# Fitting a nanobody to a HotDog ACOT-type domain

How can a binder cover greasy side chains without leaving the polar groups between them short of partners? This site on a HotDog ACOT-type domain-containing protein from Clostridiales bacterium 38-18 poses that problem, mixing hydrophobic helix and strand residues with acidic side chains and exposed backbone.

Target sequence: MLKTSRLIKSEDLNHHGTLFAGRMAEWFVEASFGAAAVAVKNPDQIVCLKVHGLEFRRPAKKGDLIELTAQIANHGRTSITVHCDAKSAISHEPYVSGFITFVNVDEMGNKQPHNLEISYETEELKRLNLEAKALK

Starting nanobody: QVQLVESGGGLVQPGRSLRLSCAASGYLIFALPMAWYRQAPGKQRELVASIQFGDRTRYADSVKGRFTISRDNGKNTVYLQMNSLKPEDTAVYYCNVRFQDYWGQGTQVTVSS

Backbone model:
């Protein structure tokens, strides 16, 4: 599990005074990438394969403090699927959630096994694992 | 539904520069691993350059220092800046989303005096 925080600033806002969806998407991918990269202990080995969609629940505004929580929800031999959500760090109201699948690669950029040993034993991880398996 | 359209190729003299573009549609590429490949007549297609999330780049040894891959996420477009072109760079250049079988028609680059 990797947690990151973002303060919403004027430069992050669209013409309606809310966070650009693209900026949120970038932070979402960055946090998710970080969870996978830390697990394999090498960011050079992690390449994004698919963003399974972003579910936007409410807009974020100037001065909001967002916490992104990214955790591995499923894995294959070479793949790592991460769940990420973005919530208010203060009220815990949700902004965005979704899943991203990464692949582990060698120095030539070809897929290779990651050999991670991951269990999904908490109630939250069991739920996320079931959701991640249904993405196909 | 992913479509990749390469452009910017042409006939140039050695030592000159070209900038190739790859416009993507039907899918957002901002996080995806994008690459340029090239294929000269009678040869196998080879990786020229790639760019991954976080703008991490890789280059074939034959183009290091001369070619630069970049992208503009706002335009959903990947670029290949090719400087100091040599006759050996003559090929059809293809844009590709790595690990997916999406290829455009390619753009011809010919470097000849």
């Amino acid at each position: 599990m990797l947690k990151t925080s973002r303060l919403i600033k004027s430069e992050d806002l669209n013409h309606h005074g809310t966070l650009f969806a693209g900026r949120m998407a970038e932070w979402f991918v960055e946090a998710s990438f970080g969870a996978a990269a830390v697990a394999v202990k090498n960011p050079d080995q992690i390449v994004c394969l698919k963003v399974h969609g972003l579910e936007f629940r409410r807009p974020a505004k100037k001065g909001d403090l967002i916490e992104l929580t990214a955790q591995i929800a499923n894995h294959g031999r070479t793949s790592i699927t991460v769940h990420c959500d973005a919530k208010s760090a203060i009220s815990h109201e949700p902004y965005v959630s979704g899943f991203i699948t990464f692949v582990n690669v060698d120095e030539m950029g070809n897929k290779q096994p990651h050999n991670l040993e991951i269990s999904y034993e908490t109630e939250e991880l069991k739920r996320l694992n079931l959701e991640a398996k249904a993405l196909k | 539904q992913v479509q990749l359209v390469e452009s910017g190729g042409g006939l140039v003299q050695p030592g000159r520069s070209l900038r190739l573009s790859c416009a993507a549609s039907g899918y957002l590429i901002f996080a995806l691993p994008m690459a340029w490949y090239r294929q000269a007549p009678g040869k196998q297609r080879e990786l020229v350059a790639s760019i991954q999330f976080g703008d991490r780049t890789r280059y074939a040894d034959s183009v290091k220092g001369r070619f630069t891959i970049s992208r503009d996420n706002g335009k959903n477009t990947v670029y290949l800046q090719m400087n100091s072109l040599k006759p050996e760079d003559t090929a059809v250049y293809y844009c590709n989303v790595r690990f997916q079988d999406y290829w455009g028609q390619g753009t011809q680059v010919t470097v000849s005096s």

Residues are numbered sequentially along each chain, without an antibody numbering scheme. Every structure and outcome here is computed, and none is measured in a laboratory. Each variant is built from and compared with the reference, the best design so far. Swaps are always in the binder.

## 1. What does Leu32Asp do in CDR1?

Predicted binding is much weaker. Leu32 only grazes the target's Cys48 and Leu49, and with aspartate the binder cannot be placed reliably. A charge beside these nonpolar strand residues is probably costly to strip of water. The starting design remains the reference.

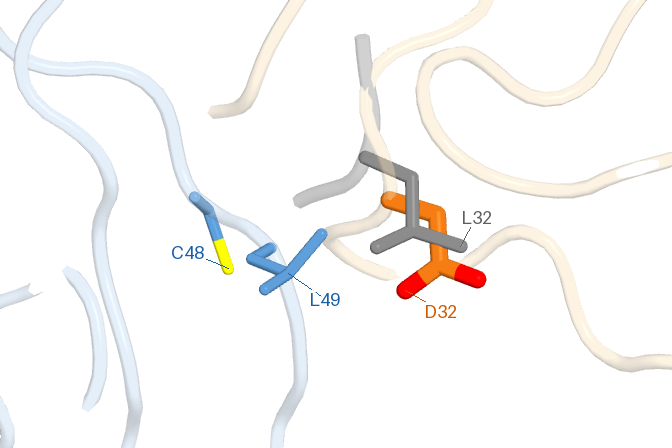
Leu32Asp beside target Cys48 and Leu49, with the old side chain gray, the new one orange and target residues blue. Each close-up shows one of several predicted models, with close polar atoms joined by dashes; only those that persist from model to model count as bonds in the text.

## 2. How does Ile29Ala + Ala31Gly + Met34Ile fare?

This CDR1 trio is expected to reduce affinity and is dropped. Positions 29 and 34 make no lasting target contact before or after. Ala31 rests on the target's Val29, whereas glycine merely brushes Cys48. Other contacts shift both ways, so the lost methyl group is only one possible cause.

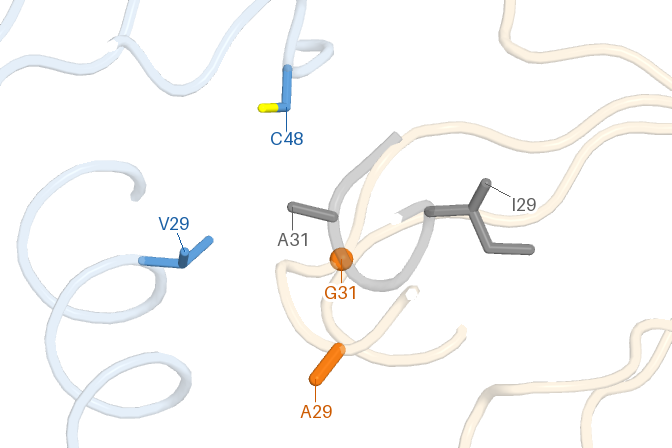
Ala31Gly and Ile29Ala with target Val29 and Cys48.

## 3. What follows from Arg56Lys + Arg98Phe?

The pair is predicted to impair binding severely, leaving no dependable pose, and is discarded. In the reference, CDR2's Arg56 forms a salt bridge with target Asp44, and CDR3's Arg98 hydrogen-bonds to the backbone of target Gly109. Lysine keeps the charge, while phenylalanine has no side-chain donor, but neither swap is tested alone.

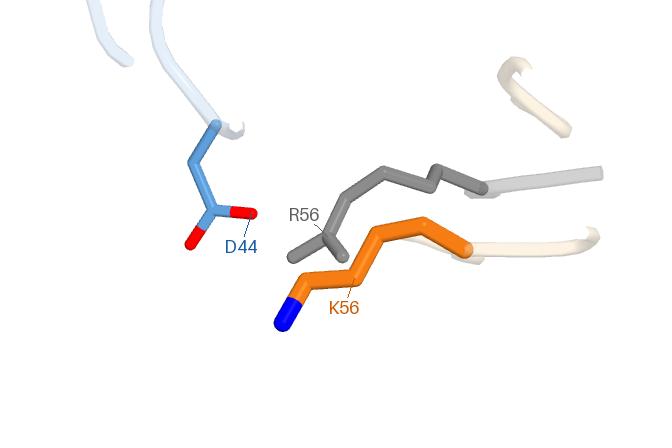
Arg56Lys with target Asp44.

## 4. What about Tyr27Ile + Leu32Met + Gln100Tyr?

Predicted binding is stronger, and this variant becomes the reference. Met32 and CDR3's Tyr100 both pack against target Leu49, which their predecessors hardly reach, and Tyr100 also hydrogen-bonds to its backbone. Ile27 loses tyrosine's faint touch on target Val51. Better coverage of Leu49 plausibly explains the gain, though the swaps cannot be credited separately.

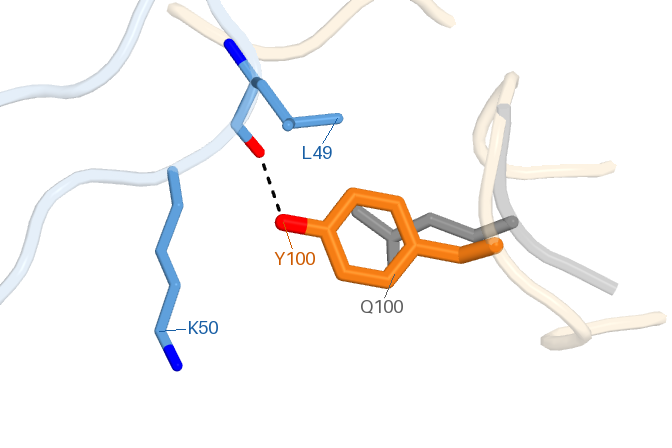
Gln100Tyr with target Leu49 and Lys50.

## 5. How does CDR2 respond to Phe53Tyr + Arg56His?

The pair is expected to enhance affinity, and both swaps carry forward. Tyr53 keeps phenylalanine's seat on the target's helical Val29, Glu30 and Phe33, adding a hydrogen bond to the Glu30 backbone. Arg56, by now lying on target Phe33 and bonding to the Pro43 and Ile46 backbone, gives way to a histidine against Asp44. The binder's Gln52 gains a bond to the Asp44 backbone. Either swap could be responsible.

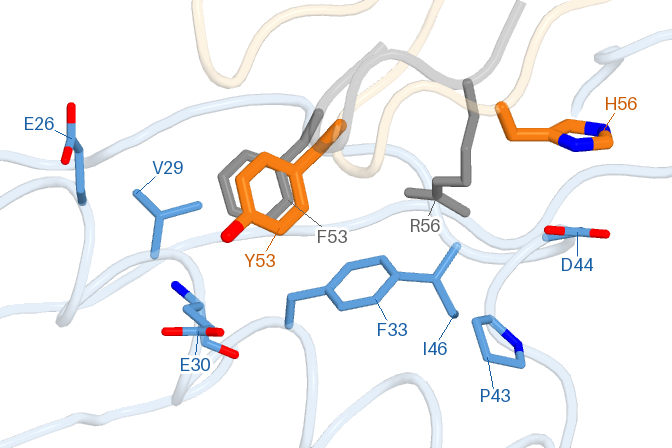
Phe53Tyr and Arg56His with target Val29, Glu30, Phe33, Pro43, Asp44 and Ile46.

## 6. Where does Pro33Leu + Arg98Gln + Tyr100His lead?

It leads to weaker predicted binding, so the reference stands. Leu33 preserves the contact with target Val47, and His100 preserves both interactions with Leu49. Gln98, shorter and uncharged, loses arginine's bond to the target's Gly109 backbone. That loss is the most visible suspect, though unproven.

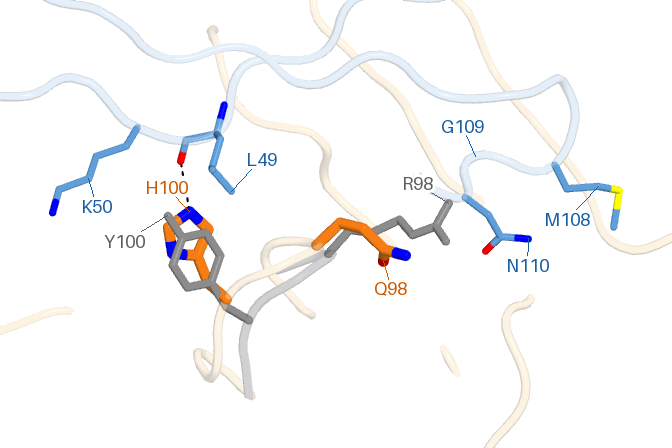
Tyr100His and Arg98Gln with target Leu49, Gly109 and Asn110.

## 7. What is the effect of Tyr53Leu?

This swap is predicted to impair binding and is not kept. Leucine still meets the target's Val29 and Phe33 but loses both the packing and the hydrogen bond at Glu30. A flat ring seems to span this helix face better.

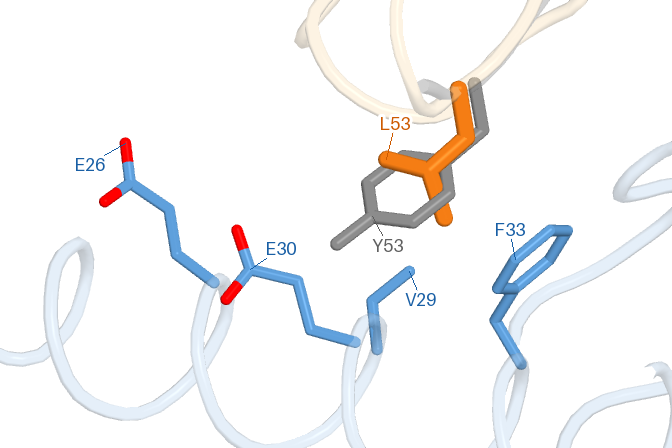
Tyr53Leu with target Val29, Glu30 and Phe33.

## 8. What happens with Pro33Tyr?

Predicted binding is stronger, giving a new reference. Proline touches only target Val47, while tyrosine also reaches Gly109. Elsewhere, the binder's Ala31 picks up target Cys48 and its Phe99 leaves Val103. The larger ring probably fills space between the target's strand and loop, although removing proline may also relax CDR1.

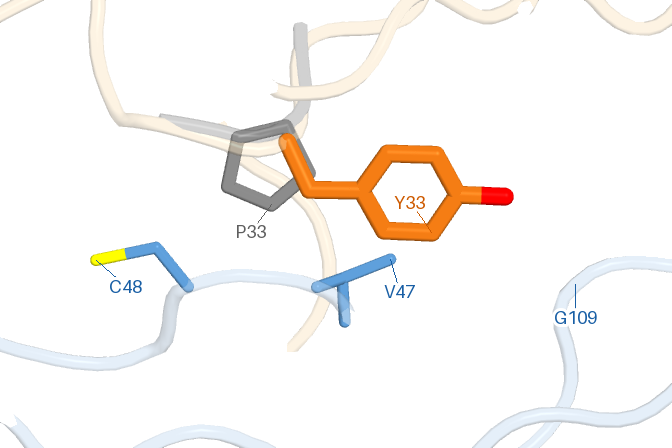
Pro33Tyr with target Val47, Cys48 and Gly109.

## 9. How does Tyr33Phe + Phe99Val compare?

Predicted binding is far weaker, with no credible pose, and the pair is set aside. In the reference, Tyr33 covers target Val47 and Gly109, and CDR3's Phe99 lies against Val105 and Lys111. Losing a whole ring at 99 is chemically more drastic than losing a hydroxyl at 33, but this variant cannot separate them.

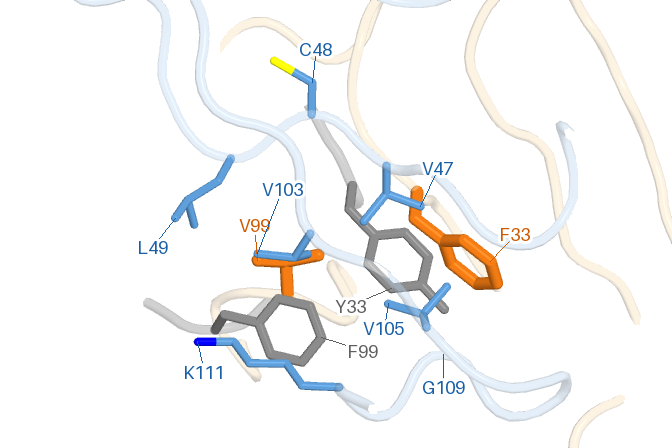
Phe99Val and Tyr33Phe with target Val47, Val105, Gly109 and Lys111.

## 10. What does Tyr53Ile change?

It is expected to reduce affinity sharply and is rejected. Isoleucine still touches target Val29, Glu30 and Phe33, but the hydrogen bond disappears and the pose shifts. The binder's Gln52 loses its hold on target Asp44 and Val47, and new contacts elsewhere do not appear to compensate. Branching close to the backbone may seat CDR2 awkwardly.

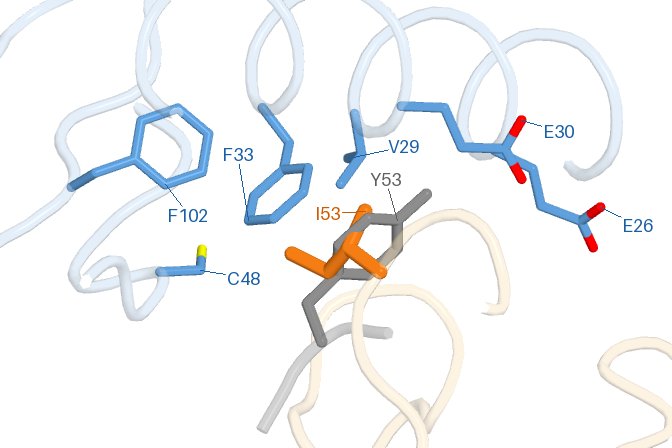
Tyr53Ile with target Glu26, Val29, Glu30 and Phe33.

## 11. What comes of Ile27Tyr?

Restoring the original residue is predicted to improve binding, and the variant becomes the reference. Ile27 has no stable partner, whereas Tyr27 now packs against target Val51 and Gly53 and hydrogen-bonds to the Leu54 backbone. The same tyrosine hardly touches the target in the starting design, so the intervening swaps may have brought it within reach.

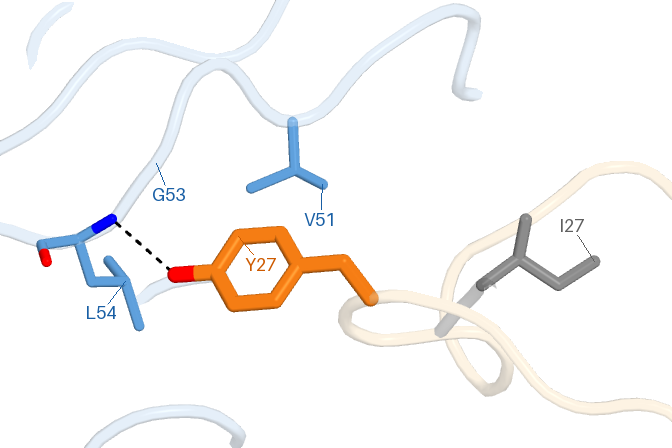
Ile27Tyr with target Val51, Gly53 and Leu54.

## 12. And Tyr27Trp + Tyr33Phe?

Predicted binding is weaker, and neither swap is retained. Trp27 rests on target Leu54 but gives up Val51, Gly53 and the hydrogen bond. Phe33 in the binder keeps target Val47 and reaches Gly109, which Tyr33 no longer touches in this reference. The binder's Met32 slips off Cys48 and Leu49, perhaps because the bulkier indole displaces CDR1.

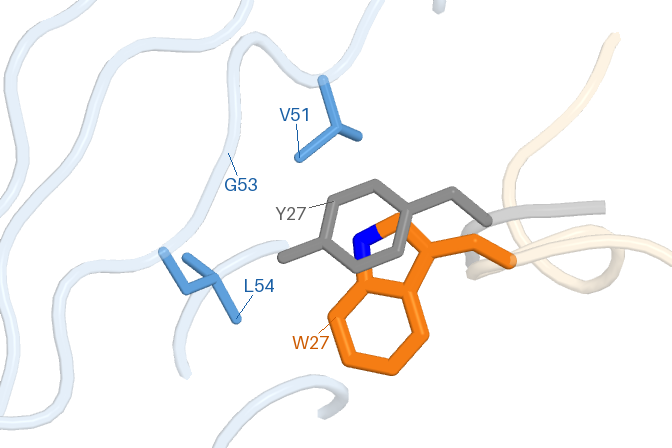
Tyr27Trp with target Val51, Gly53 and Leu54.

## 13. What results from Ala31Ile + Arg98Gln?

The pair is expected to reduce affinity greatly and is abandoned, with no trustworthy pose to inspect. In the reference, Ala31 sits against target Val29, and Arg98 bonds to Asn110 and the Gly109 backbone. Isoleucine may crowd the helix, glutamine may fall short of the loop, or both.

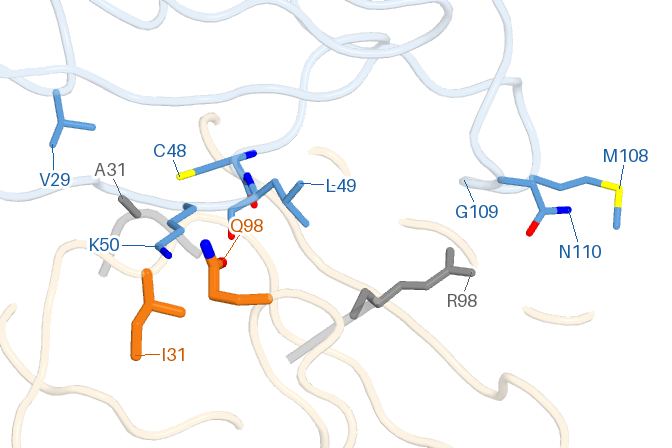
Arg98Gln and Ala31Ile, laid onto the earlier design's pose, with target Val29, Gly109 and Asn110.

## 14. What does Tyr33Phe do alone?

Predicted binding is essentially unchanged, so Tyr33 stays. Phenylalanine keeps target Val47 and adds Gly109, while the binder's Met32 loses Cys48. The hydroxyl appears dispensable. This points toward Tyr27Trp as the liability in variant 12 and, less directly because the reference differs, Phe99Val in variant 9.

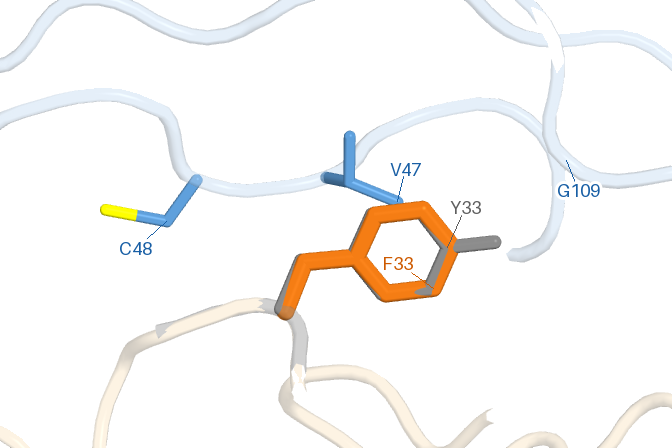
Tyr33Phe with target Val47, Cys48 and Gly109.

## 15. How about Tyr53Phe?

Expected affinity is about the same, and the reference is retained. Both rings cover target Val29, Glu30 and Phe33, and Tyr53's earlier hydrogen bond is already absent in this reference. Alongside the leucine and isoleucine results, this suggests that aromatic shape matters more than the hydroxyl.

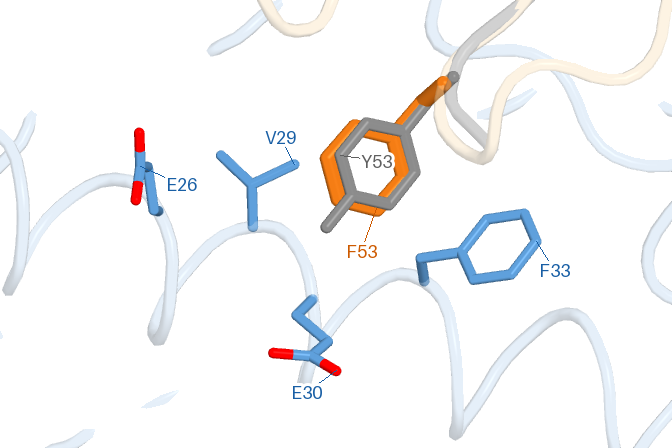
Tyr53Phe with target Val29, Glu30 and Phe33.

## 16. What does Leu28Ile + Phe99Ile + Tyr100Arg bring?

The trio is predicted to impair binding heavily and is not adopted. No reliable pose emerges. In the reference, Leu28 touches target Ala25 and Val51, Phe99 spans Leu49, Val105 and Lys111, and Tyr100 holds Leu49. Removing two rings and adding a charge probably disrupts this largely nonpolar patch, though no single swap can be blamed.

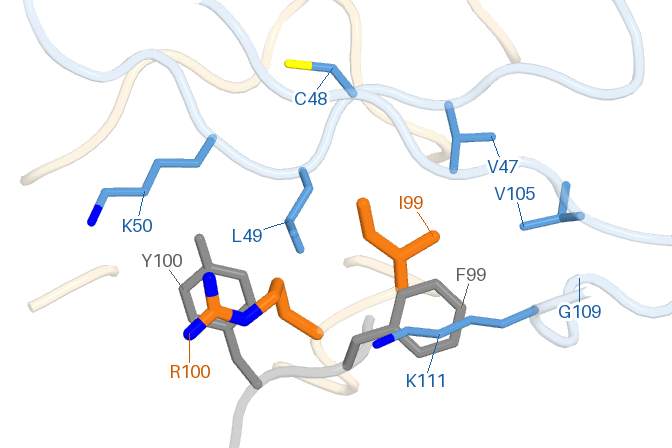
Phe99Ile and Tyr100Arg with target Leu49, Val105 and Lys111.

## What does this target want from a binder?

The best design is variant 11, carrying Leu32Met + Pro33Tyr + Phe53Tyr + Arg56His + Gln100Tyr. Its interface is modelled with confidence, and its predicted binding is much stronger than the starting nanobody's.

Final nanobody: QVQLVESGGGLVQPGRSLRLSCAASGYLIFAMYMAWYRQAPGKQRELVASIQYGDHTRYADSVKGRFTISRDNGKNTVYLQMNSLKPEDTAVYYCNVRFYDYWGQGTQVTVSS

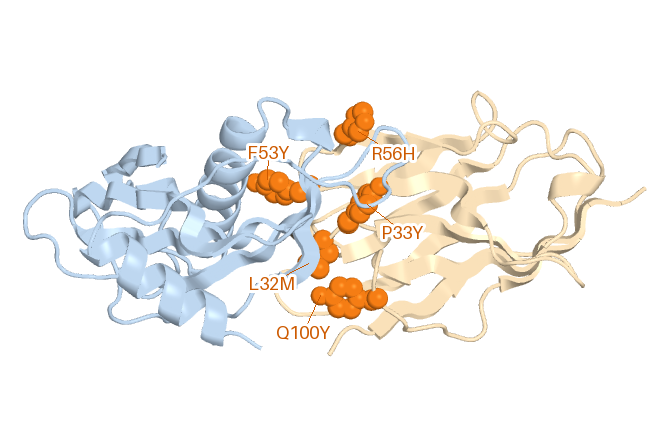
The final complex, with the target pale blue, the binder pale orange and side chains that differ from the start as orange spheres.

The predictions favor aromatic rings over the target's nonpolar surfaces. Single swaps support tyrosine or phenylalanine at binder position 53 against the Val29, Glu30 and Phe33 helix face, either ring at 33 over Val47, and tyrosine at 27 beside Val51, Gly53 and Leu54. Combined swaps suggest keeping Met32, Phe99 and Tyr100 around target Leu49, and a small alanine at 31 against Val29.

Polar partners complete the modelled interface. The binder's Gln52, His56 and Arg58 hydrogen-bond around target Asp44, while Arg98 reaches Gly109 and Asn110. Every variant replacing Arg98 has weaker predicted binding, though each carries other swaps too.

The predictions argue most directly against aspartate at 32 and leucine or isoleucine at 53. With less certainty, they also disfavor tryptophan at 27 and trading the ring at 99 for a branched aliphatic side chain.